The antibody Fv covered a largely helical surface of the lipase helper protein from Pseudopedobacter, where lysines and acidic residues lay among small and hydrophobic side chains. All structures were modeled, and the effects on binding were estimates that had not been tested by experiment.

Target sequence, possibly a single domain: MKRFFVTASLAMGLLMSAYAQDQKPAVKIPYYSQEFLDELKATPEQKAAINKLMDDFKAESKKVKANTALSEDEKKAEIAKLTKDRTAAYYKVLNEEQNQYIKTKRKQLATEATQTN

Starting antibody: VH: DVQLQESGPSLVKPSQTLSLTCSVTGDSITDDDWSWIRKFPGNRLEYMGYVEPDGDTDYNPSLKSRISITRDTSKNQYYLDLNSVTTEDTATYYCANKLLDYWGQGTLVTVSA VL: DIVLTQSPATLSVTPGNSVSLSCRASQSVRILLHWYQQKSHESPRLLIKAAAIRASGIPSRFSGSGSGTDFTLSINSVETEDFGMYFCQQEYGGQTTFGGGTKLEIK

Computed backbone of the complex, before any changes:
């Protein structure tokens, strides 16, 4: 659940898009913000690794978007692979307690979205 | 606390299907991706593939024609089926989550006539 | 496929001395390189993740470094419980492969 939603799209999780009623999943977790990393109690080493994941992703995405040998569909596919790699590495960098915190927070946000809507 | 345990036969005849079960406790199998890995007698590790919560799979290309990874969310279990085995499939089989930070104990499967 | 080449294949060391184990990738895997220890009759144990982050419960004598294609696992002051197999593993592009392993044995 948590992992396939992040690999497909942070905003377009498979389950959220299936509910096309007037309910809108507007709230998402700011995974790469320093505020959220502090909320996770990430160590300086974890923060450095996560910042590098984002920097590497941005650099590689820029190269893919600038590659005139690729079609638009090929660019999308390459960016999806980069996103999947970044997502897997993000959870690998974190420890079990931090990953459980994220899992719980996603369940709470999903429950609140269905209850308030 | 996540725990994984492999179960299944320890001996399989050539040309048959090797079928293993991984029982997961401490987490719901719908909350992660789940994989199979094997270790051959010479200490070589091979990643076999994984199954996603929605049932989608990703297999090692060398096994793609013979492998199936499935799950039963009501039992909190997932499965390996490896068809048409030969003696070269003799290995210790491990279940693990996709991130490979939780591993089962491993089960030795010998393929022999 | 991304091939991981570990060297040396076997490393003999007297307890108390320090060692370094090498893992070289056939193409860049950025920081998506992990290290495992496997003792006889045990499951692999994650030691180092994302090139340099110690997994929970791993002693500080273990450390990792590198990015791209060249990675090192260092063990300062090897202890008798450290003998066994060490594997690197990568997951760049959603493809998982393992190195061939380094056996750490008592000299």
């Amino acid at each position: 659940m948590k992992r396939f939603f992040v690999t497909a799209s942070l905003a377009m999780g498979l389950l959220m898009s299936a509910y096309a009623q007037d309910q809108k999943p507007a709230v998402k977790i700011p995974y790469y913000s320093q505020e959220f990393l502090d909320e996770l109690k990430a160590t300086p080493e974890q923060k450095a690794a996560i910042n590098k994941l984002m920097d590497d992703f941005k650099a590689e995405s820029k190269k893919v978007k600038a590659n005139t040998a690729l079609s638009e569909d090929e660019k999308k596919a390459e960016i999806a692979k980069l996103t999947k790699d970044r997502t897997a590495a993000y959870y690998k960098v974190l420890n079990e307690e931090q990953n459980q915190y994220i899992k719980t927070k996603r369940k709470q946000l999903a429950t609140e979205a269905t209850q308030t809507n | 606390d996540v725990q994984l345990q492999e179960s299944g036969p320890s001996l399989v005849k050539p040309s048959q299907t090797l079928s293993l079960t991984c029982s997961v406790t401490g987490d719901s199998i719908t909350d992660d991706d789940w994989s199979w890995i094997r270790k051959f007698p010479g200490n070589r590790l091979e990643y076999m593939g994984y199954v996603e919560p929605d049932g989608d799979t990703d297999y090692n290309p060398s096994l793609k024609s013979r492998i199936s990874i499935t799950r039963d969310t009501s039992k909190n279990q997932y499965y390996l089926d490896l068809n048409s085995v030969t003696t070269e499939d003799t290995a210790t089989y491990y279940c693990a989550n996709k991130l490979l930070d939780y591993w089962g104990q491993g089960t030795l499967v010998t393929v022999s006539a | 496929d991304i091939v991981l080449t570990q060297s040396p294949a076997t490393l003999s060391v007297t307890p108390g001395n320090s060692v370094s184990l090498s893992c070289r990738a056939s193409q860049s895997v950025r920081i998506l390189l992990h290290w495992y220890q496997q003792k006889s009759h045990e499951s692999p144990r994650l030691l180092i993740k994302a090139a340099a982050i110690r997994a929970s419960g791993i002693p500080s004598r273990f450390s990792g470094s590198g990015s791209g294609t060249d990675f090192t696992l260092s063990i300062n002051s090897v202890e008798t419980e450290d003998f066994g197999m060490y594997f690197c593993q990568q997951e760049y592009g959603g493809q998982t492969t393992f190195g061939g392993g380094t056996k750490l044995e008592i000299k």

Numbering ran sequentially along each chain. Antibody residues are marked heavy or light, and all others belong to the target. The starting antibody served as the initial working design.

The first mutant changed heavy leucine 99 to asparagine and light arginine 30 to isoleucine. The leucine had rested against Ala88, Tyr91 and Lys92, and the arginine against Asp56. The pair was predicted to stabilize the complex and was kept. In a shifted pose, heavy Asn99 only grazed Lys92, light Ile30 lay against Asp85, and light Glu91 formed a salt bridge with Lys92. Other polar contacts were lost, so the gain may have come from the overall repositioning.

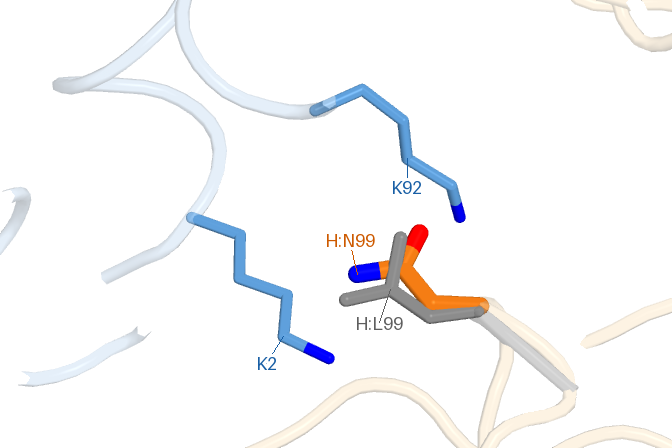
Heavy leucine 99 to asparagine near Lys2 and Lys92, with the old side chain gray, the new one orange and target residues blue. Here and below, any dashes link polar atoms that lie close in one sampled model; the description keeps to bonds found in a majority of the models.

Next came light isoleucine 30 to threonine and light glycine 93 to leucine, at positions that had respectively contacted and brushed Asp85. These replacements were predicted to stabilize the complex and joined the working design. As the pose moved, light Thr30 met Asp56, while light Leu93 lay against Lys81 and Leu82 and hydrogen-bonded to Asp85 through its backbone. The leucine plausibly supplied nonpolar contact that glycine could not.

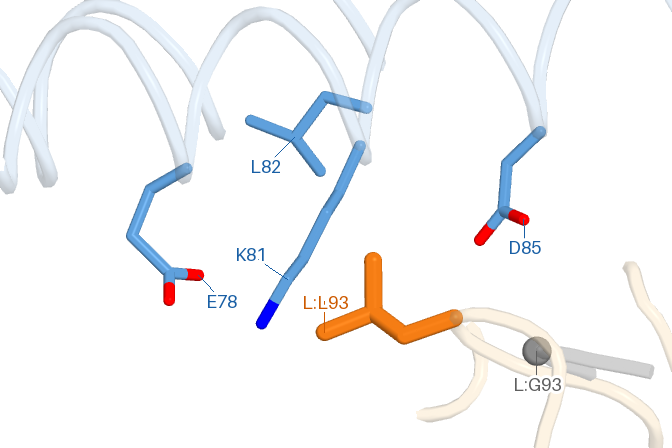
Light glycine 93 to leucine beside Glu78, Lys81, Leu82 and Asp85.

Light tyrosine 92 to glutamate was paired with light leucine 93 to isoleucine. Both original residues touched Leu82, and the tyrosine also hydrogen-bonded to Glu60. A large destabilization was predicted, and no reliable pose emerged. Glutamate may have repelled Glu60, or the isoleucine's branching may have fitted poorly.

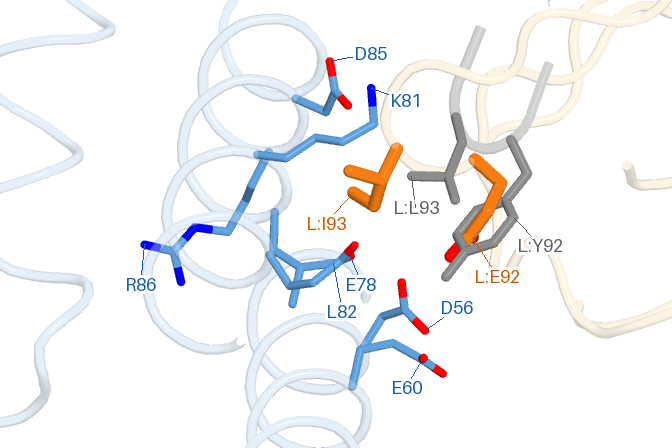
Light tyrosine 92 to glutamate and leucine 93 to isoleucine near Glu60, Lys81, Leu82 and Asp85.

Another mutant combined light histidine 34 to aspartate, at a hydrogen bond to Lys92, with light leucine 93 to asparagine, at the contact with Lys81 and Leu82. It was predicted to destabilize the complex severely. Light Asp34 made a salt bridge with Lys92, but light Asn93 held no lasting contact in the shifted pose. The new ion pair apparently could not offset the lost packing.

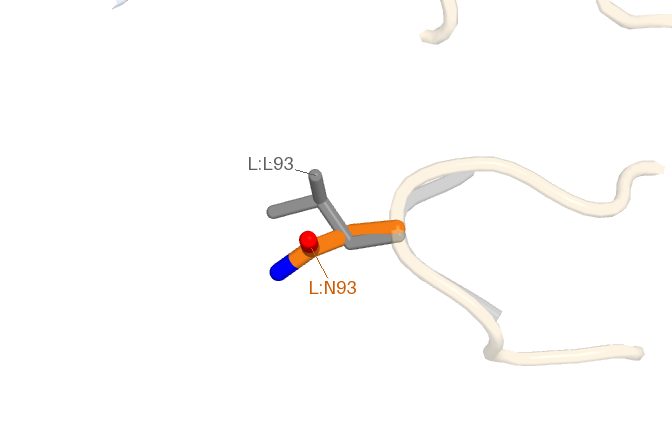
Light leucine 93 to asparagine, with no target residue near enough to be drawn.

Heavy leucine 100 to isoleucine, light isoleucine 53 to leucine and light glycine 94 to alanine were introduced together. The first site had no persistent contact, the second touched Glu45 and Ala49, and the third skimmed Asp85. Predicted to stabilize the complex, all three were carried forward. Heavy Ile100 grazed Lys92, light Leu53 met Glu45 and Val93, and light Ala94 lay against Lys81 with a backbone hydrogen bond to Asp85. A closer fit may have outweighed the loss of polar contacts from light His34 and light Glu91 to Lys92.

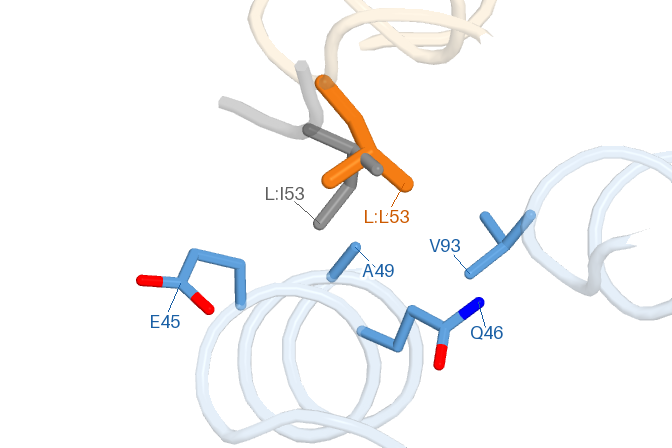
Light isoleucine 53 to leucine among Glu45, Gln46, Ala49 and Val93.

In the light chain, leucine 32 to histidine accompanied tyrosine 92 to serine and leucine 93 to phenylalanine. The original residues contacted, in turn, Asp85, the Glu60 and Leu82 pair, and the patch formed by Glu78, Lys81 and Leu82. The complex was predicted to be strongly destabilized. Light His32 stayed against Asp85, but light Ser92 no longer reached Glu60, and light Phe93 packed only against Leu82. Reduced coverage was a likely cause.

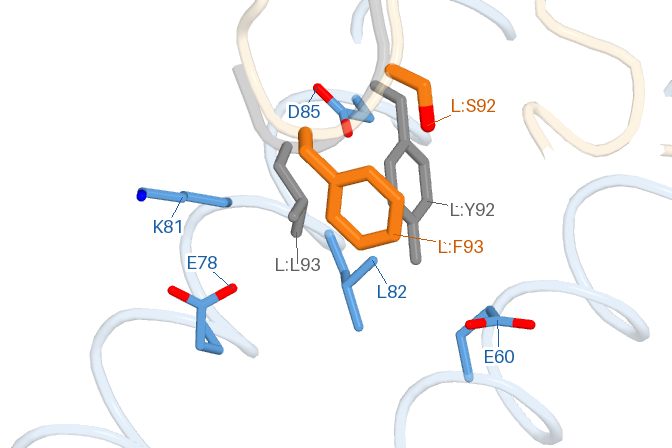
Light tyrosine 92 to serine and leucine 93 to phenylalanine near Glu60, Glu78, Lys81, Leu82 and Asp85.

Heavy tyrosine 50 to arginine altered a residue then hydrogen-bonded to Lys84, while light leucine 53 to aspartate altered one resting on Glu45 and Val93. Together they were predicted to destabilize the complex greatly. The antibody adopted a different pose, with heavy Arg50 disengaged and light Asp53 just reaching Asn95. Each replacement had brought like charges together, and the aspartate probably also suited Val93 poorly.

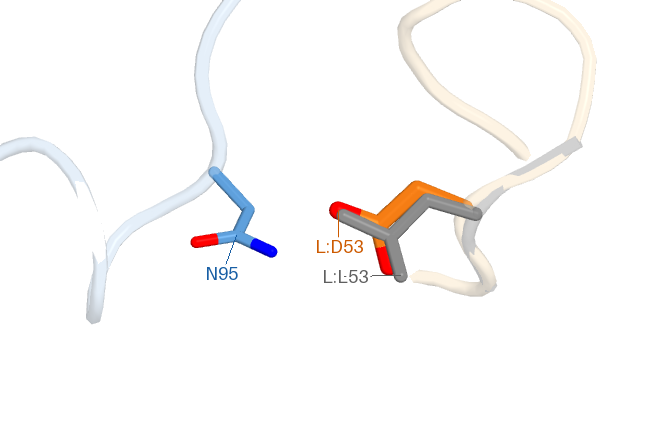
Light leucine 53 to aspartate near Asn95.

The following mutant carried heavy aspartate 31 to glutamine and light isoleucine 31 to tyrosine. The aspartate had formed salt bridges with Lys103 and Lys107, and the isoleucine had nestled against Lys52 and Leu53. The prediction was a marked destabilization, without a dependable pose. Lost charge pairing or crowding by the tyrosine could have been responsible.

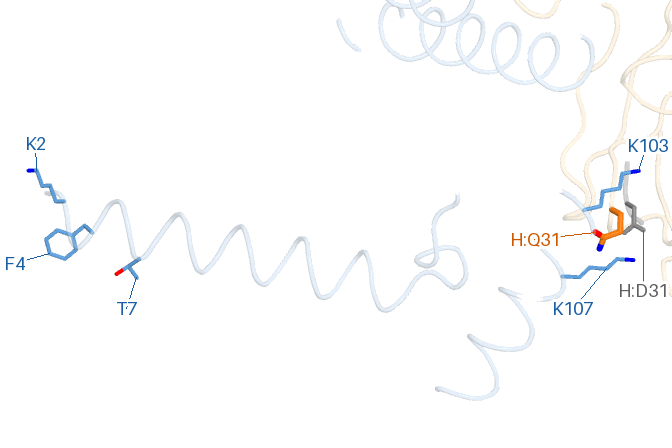
Heavy aspartate 31 to glutamine, with neighbors including Lys103 and Lys107.

Heavy tryptophan 34 to tyrosine, at a site without steady contact, was combined with heavy tyrosine 50 to glutamate and light leucine 53 to histidine, at the contacts with Lys84 and with Glu45 and Val93. This mutant was predicted to destabilize the complex substantially. The pose shifted, neither new heavy residue engaged the target, and light His53 retained only Val93. Although heavy Glu52 paired with Lys84, packing against Lys52, Glu60 and Glu78 was lost, perhaps at greater cost.

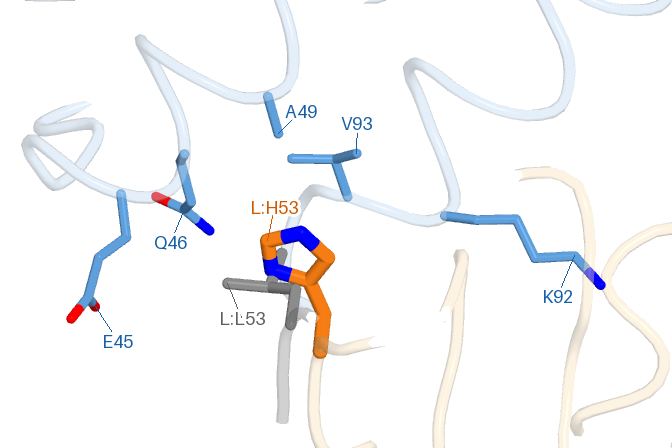
Light leucine 53 to histidine among Glu45, Gln46, Ala49, Lys92 and Val93.

Heavy aspartate 33 to glycine and heavy tyrosine 102 to glutamate followed. Only the tyrosine had a steady partner, hydrogen-bonding to Glu96. Predicted stability was essentially unchanged, and the working design stood. Heavy Gly33 made no lasting contact, and heavy Glu102 sat near Glu96 despite their like charges, suggesting that this contact mattered little.

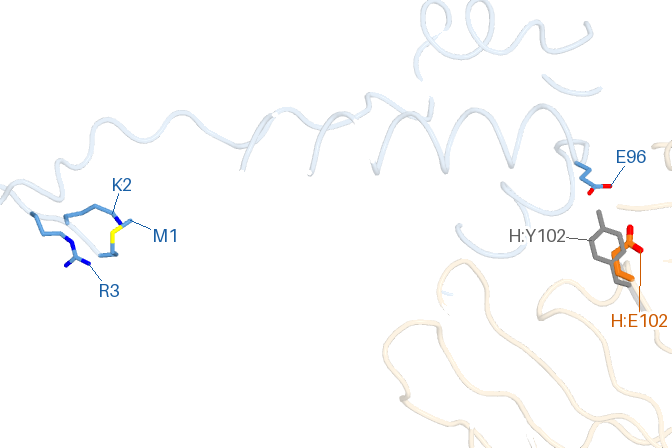
Heavy tyrosine 102 to glutamate near Met1, Lys2, Arg3 and Glu96.

Heavy proline 53 to serine was tested with light glutamate 91 to aspartate. The proline lacked a regular contact, and the glutamate only brushed Asp85, Ala88 and Lys92. The replacements were predicted to stabilize the complex and were retained. Neither new residue made substantial contact, but in the shifted pose heavy Glu52 formed a salt bridge with Lys84, as did heavy Asp101 with Lys92. The benefit therefore seemed indirect.

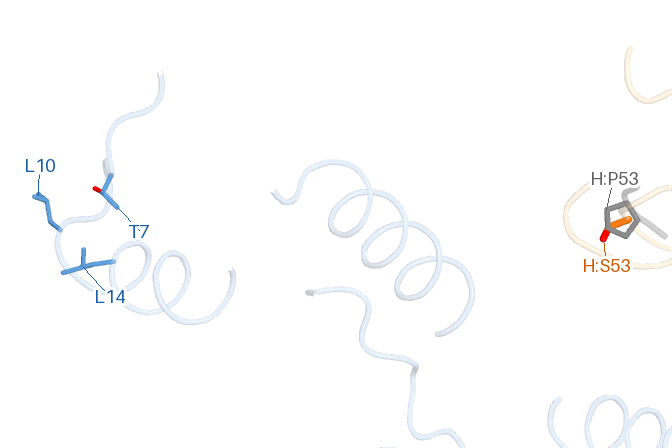
Heavy proline 53 to serine near Thr7, Leu10 and Leu14.

Light threonine 30 to proline and light leucine 93 to aspartate affected the contacts with Asp56 and Glu60 and with Glu78, Lys81 and Leu82, respectively. They were predicted to destabilize the complex sharply, and the pose was uncertain. Proline may have distorted its loop, while aspartate would have placed a negative charge near Glu78 and Asp85.

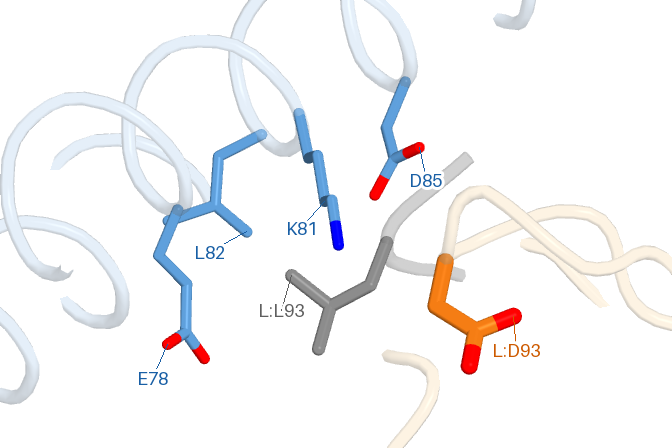
Light leucine 93 to aspartate, overlaid on the earlier pose beside Glu78, Lys81, Leu82 and Asp85.

A further mutant joined heavy asparagine 99 to threonine with light lysine 49 to tryptophan. The asparagine had by then hydrogen-bonded to the backbone of Ala88, and the lysine to that of Lys92, Val93 and Leu94. Severe destabilization was predicted, with no trustworthy pose. A bulky indole probably could not replace the lysine's amino group at the helix end, though the threonine may also have contributed.

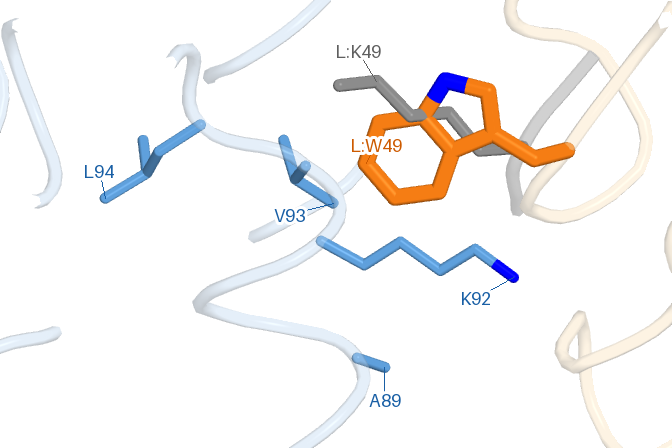
Light lysine 49 to tryptophan beside Ala89, Lys92, Val93 and Leu94.

Heavy asparagine 99 to tyrosine, at the contact with Ala88 and Lys92, was coupled with light leucine 93 to phenylalanine, at the patch around Leu82. The mutant was predicted to destabilize the complex considerably. In a different pose, heavy Tyr99 leaned on Lys92, and light Phe93 lay among Leu53, Asp56, Phe57, Leu82, Asp85 and Arg86. Accommodating the rings may have disrupted the wider interface despite this local packing.

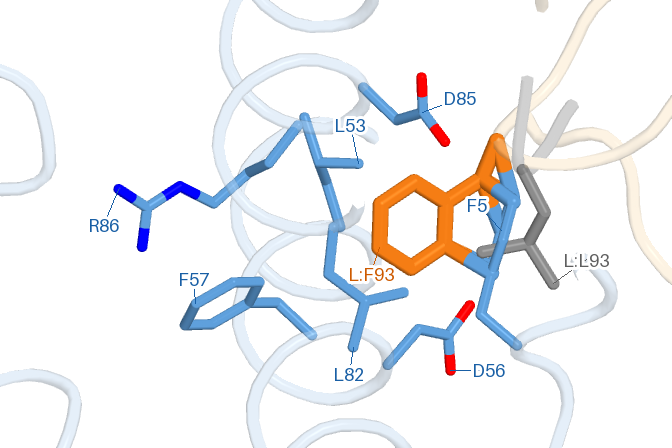
Light leucine 93 to phenylalanine, with neighbors including Leu53, Phe57, Leu82 and Arg86.

Light leucine 32 to asparagine was made alongside light alanine 94 to glutamine. The leucine had touched Asp85, and the alanine both Lys81 and Asp85. The pair was predicted to destabilize the complex, though less drastically. Light Asn32 only skimmed Asp85 and Ala89, while light Gln94 moved to Lys84 and lost the backbone bond to Asp85. The pose shift also broke salt bridges to Lys103 and Lys107, probably outweighing new bonds to Lys92.

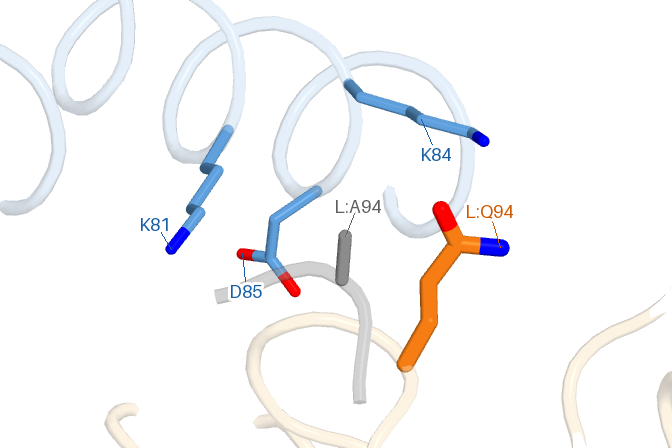
Light alanine 94 to glutamine near Lys81, Lys84 and Asp85.

The best design thus carried heavy Ser53, Asn99 and Ile100 with light Thr30, Leu53, Asp91, Leu93 and Ala94. Its interface was modeled with confidence, and its complex was predicted to be far more stable than the starting one.

Final antibody: VH: DVQLQESGPSLVKPSQTLSLTCSVTGDSITDDDWSWIRKFPGNRLEYMGYVESDGDTDYNPSLKSRISITRDTSKNQYYLDLNSVTTEDTATYYCANKNIDYWGQGTLVTVSA VL: DIVLTQSPATLSVTPGNSVSLSCRASQSVTILLHWYQQKSHESPRLLIKAAALRASGIPSRFSGSGSGTDFTLSINSVETEDFGMYFCQQDYLAQTTFGGGTKLEIK

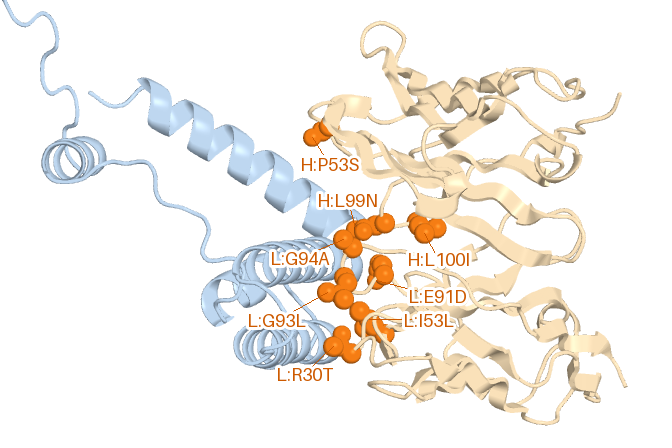
The final complex, with the target pale blue, the antibody pale orange and side chains differing from the start as orange spheres.

Because replacements always came in groups, individual preferences remained inferences. The predictions favored aliphatic side chains against the target's nonpolar patches and the stems of its lysines: light Leu93 at Lys81 and Leu82, light Leu53 at Val93, and light Ile31 at Lys52 and Leu53. They also favored light Tyr92 reaching Glu60, a compact light Thr30 beside Asp56, and a small light Ala94, whose backbone joined that of light Leu93 in bonding to Asp85.

Near the helix end, the favored arrangement had heavy Asn99 and light Lys49 bonding to the target backbone, with light His34, Tyr36 and Leu46 around Lys92. Acidic heavy residues 27, 31, 52 and 101 paired with Lys103, Lys107, Lys84 and Lys92, respectively. The predictions argued against combinations that put polar or charged groups in place of the light-chain leucines, acids beside the target's own acids at Glu45, Glu60 or Asp85, or aromatic bulk at light 31, 49 or 93 or heavy 99.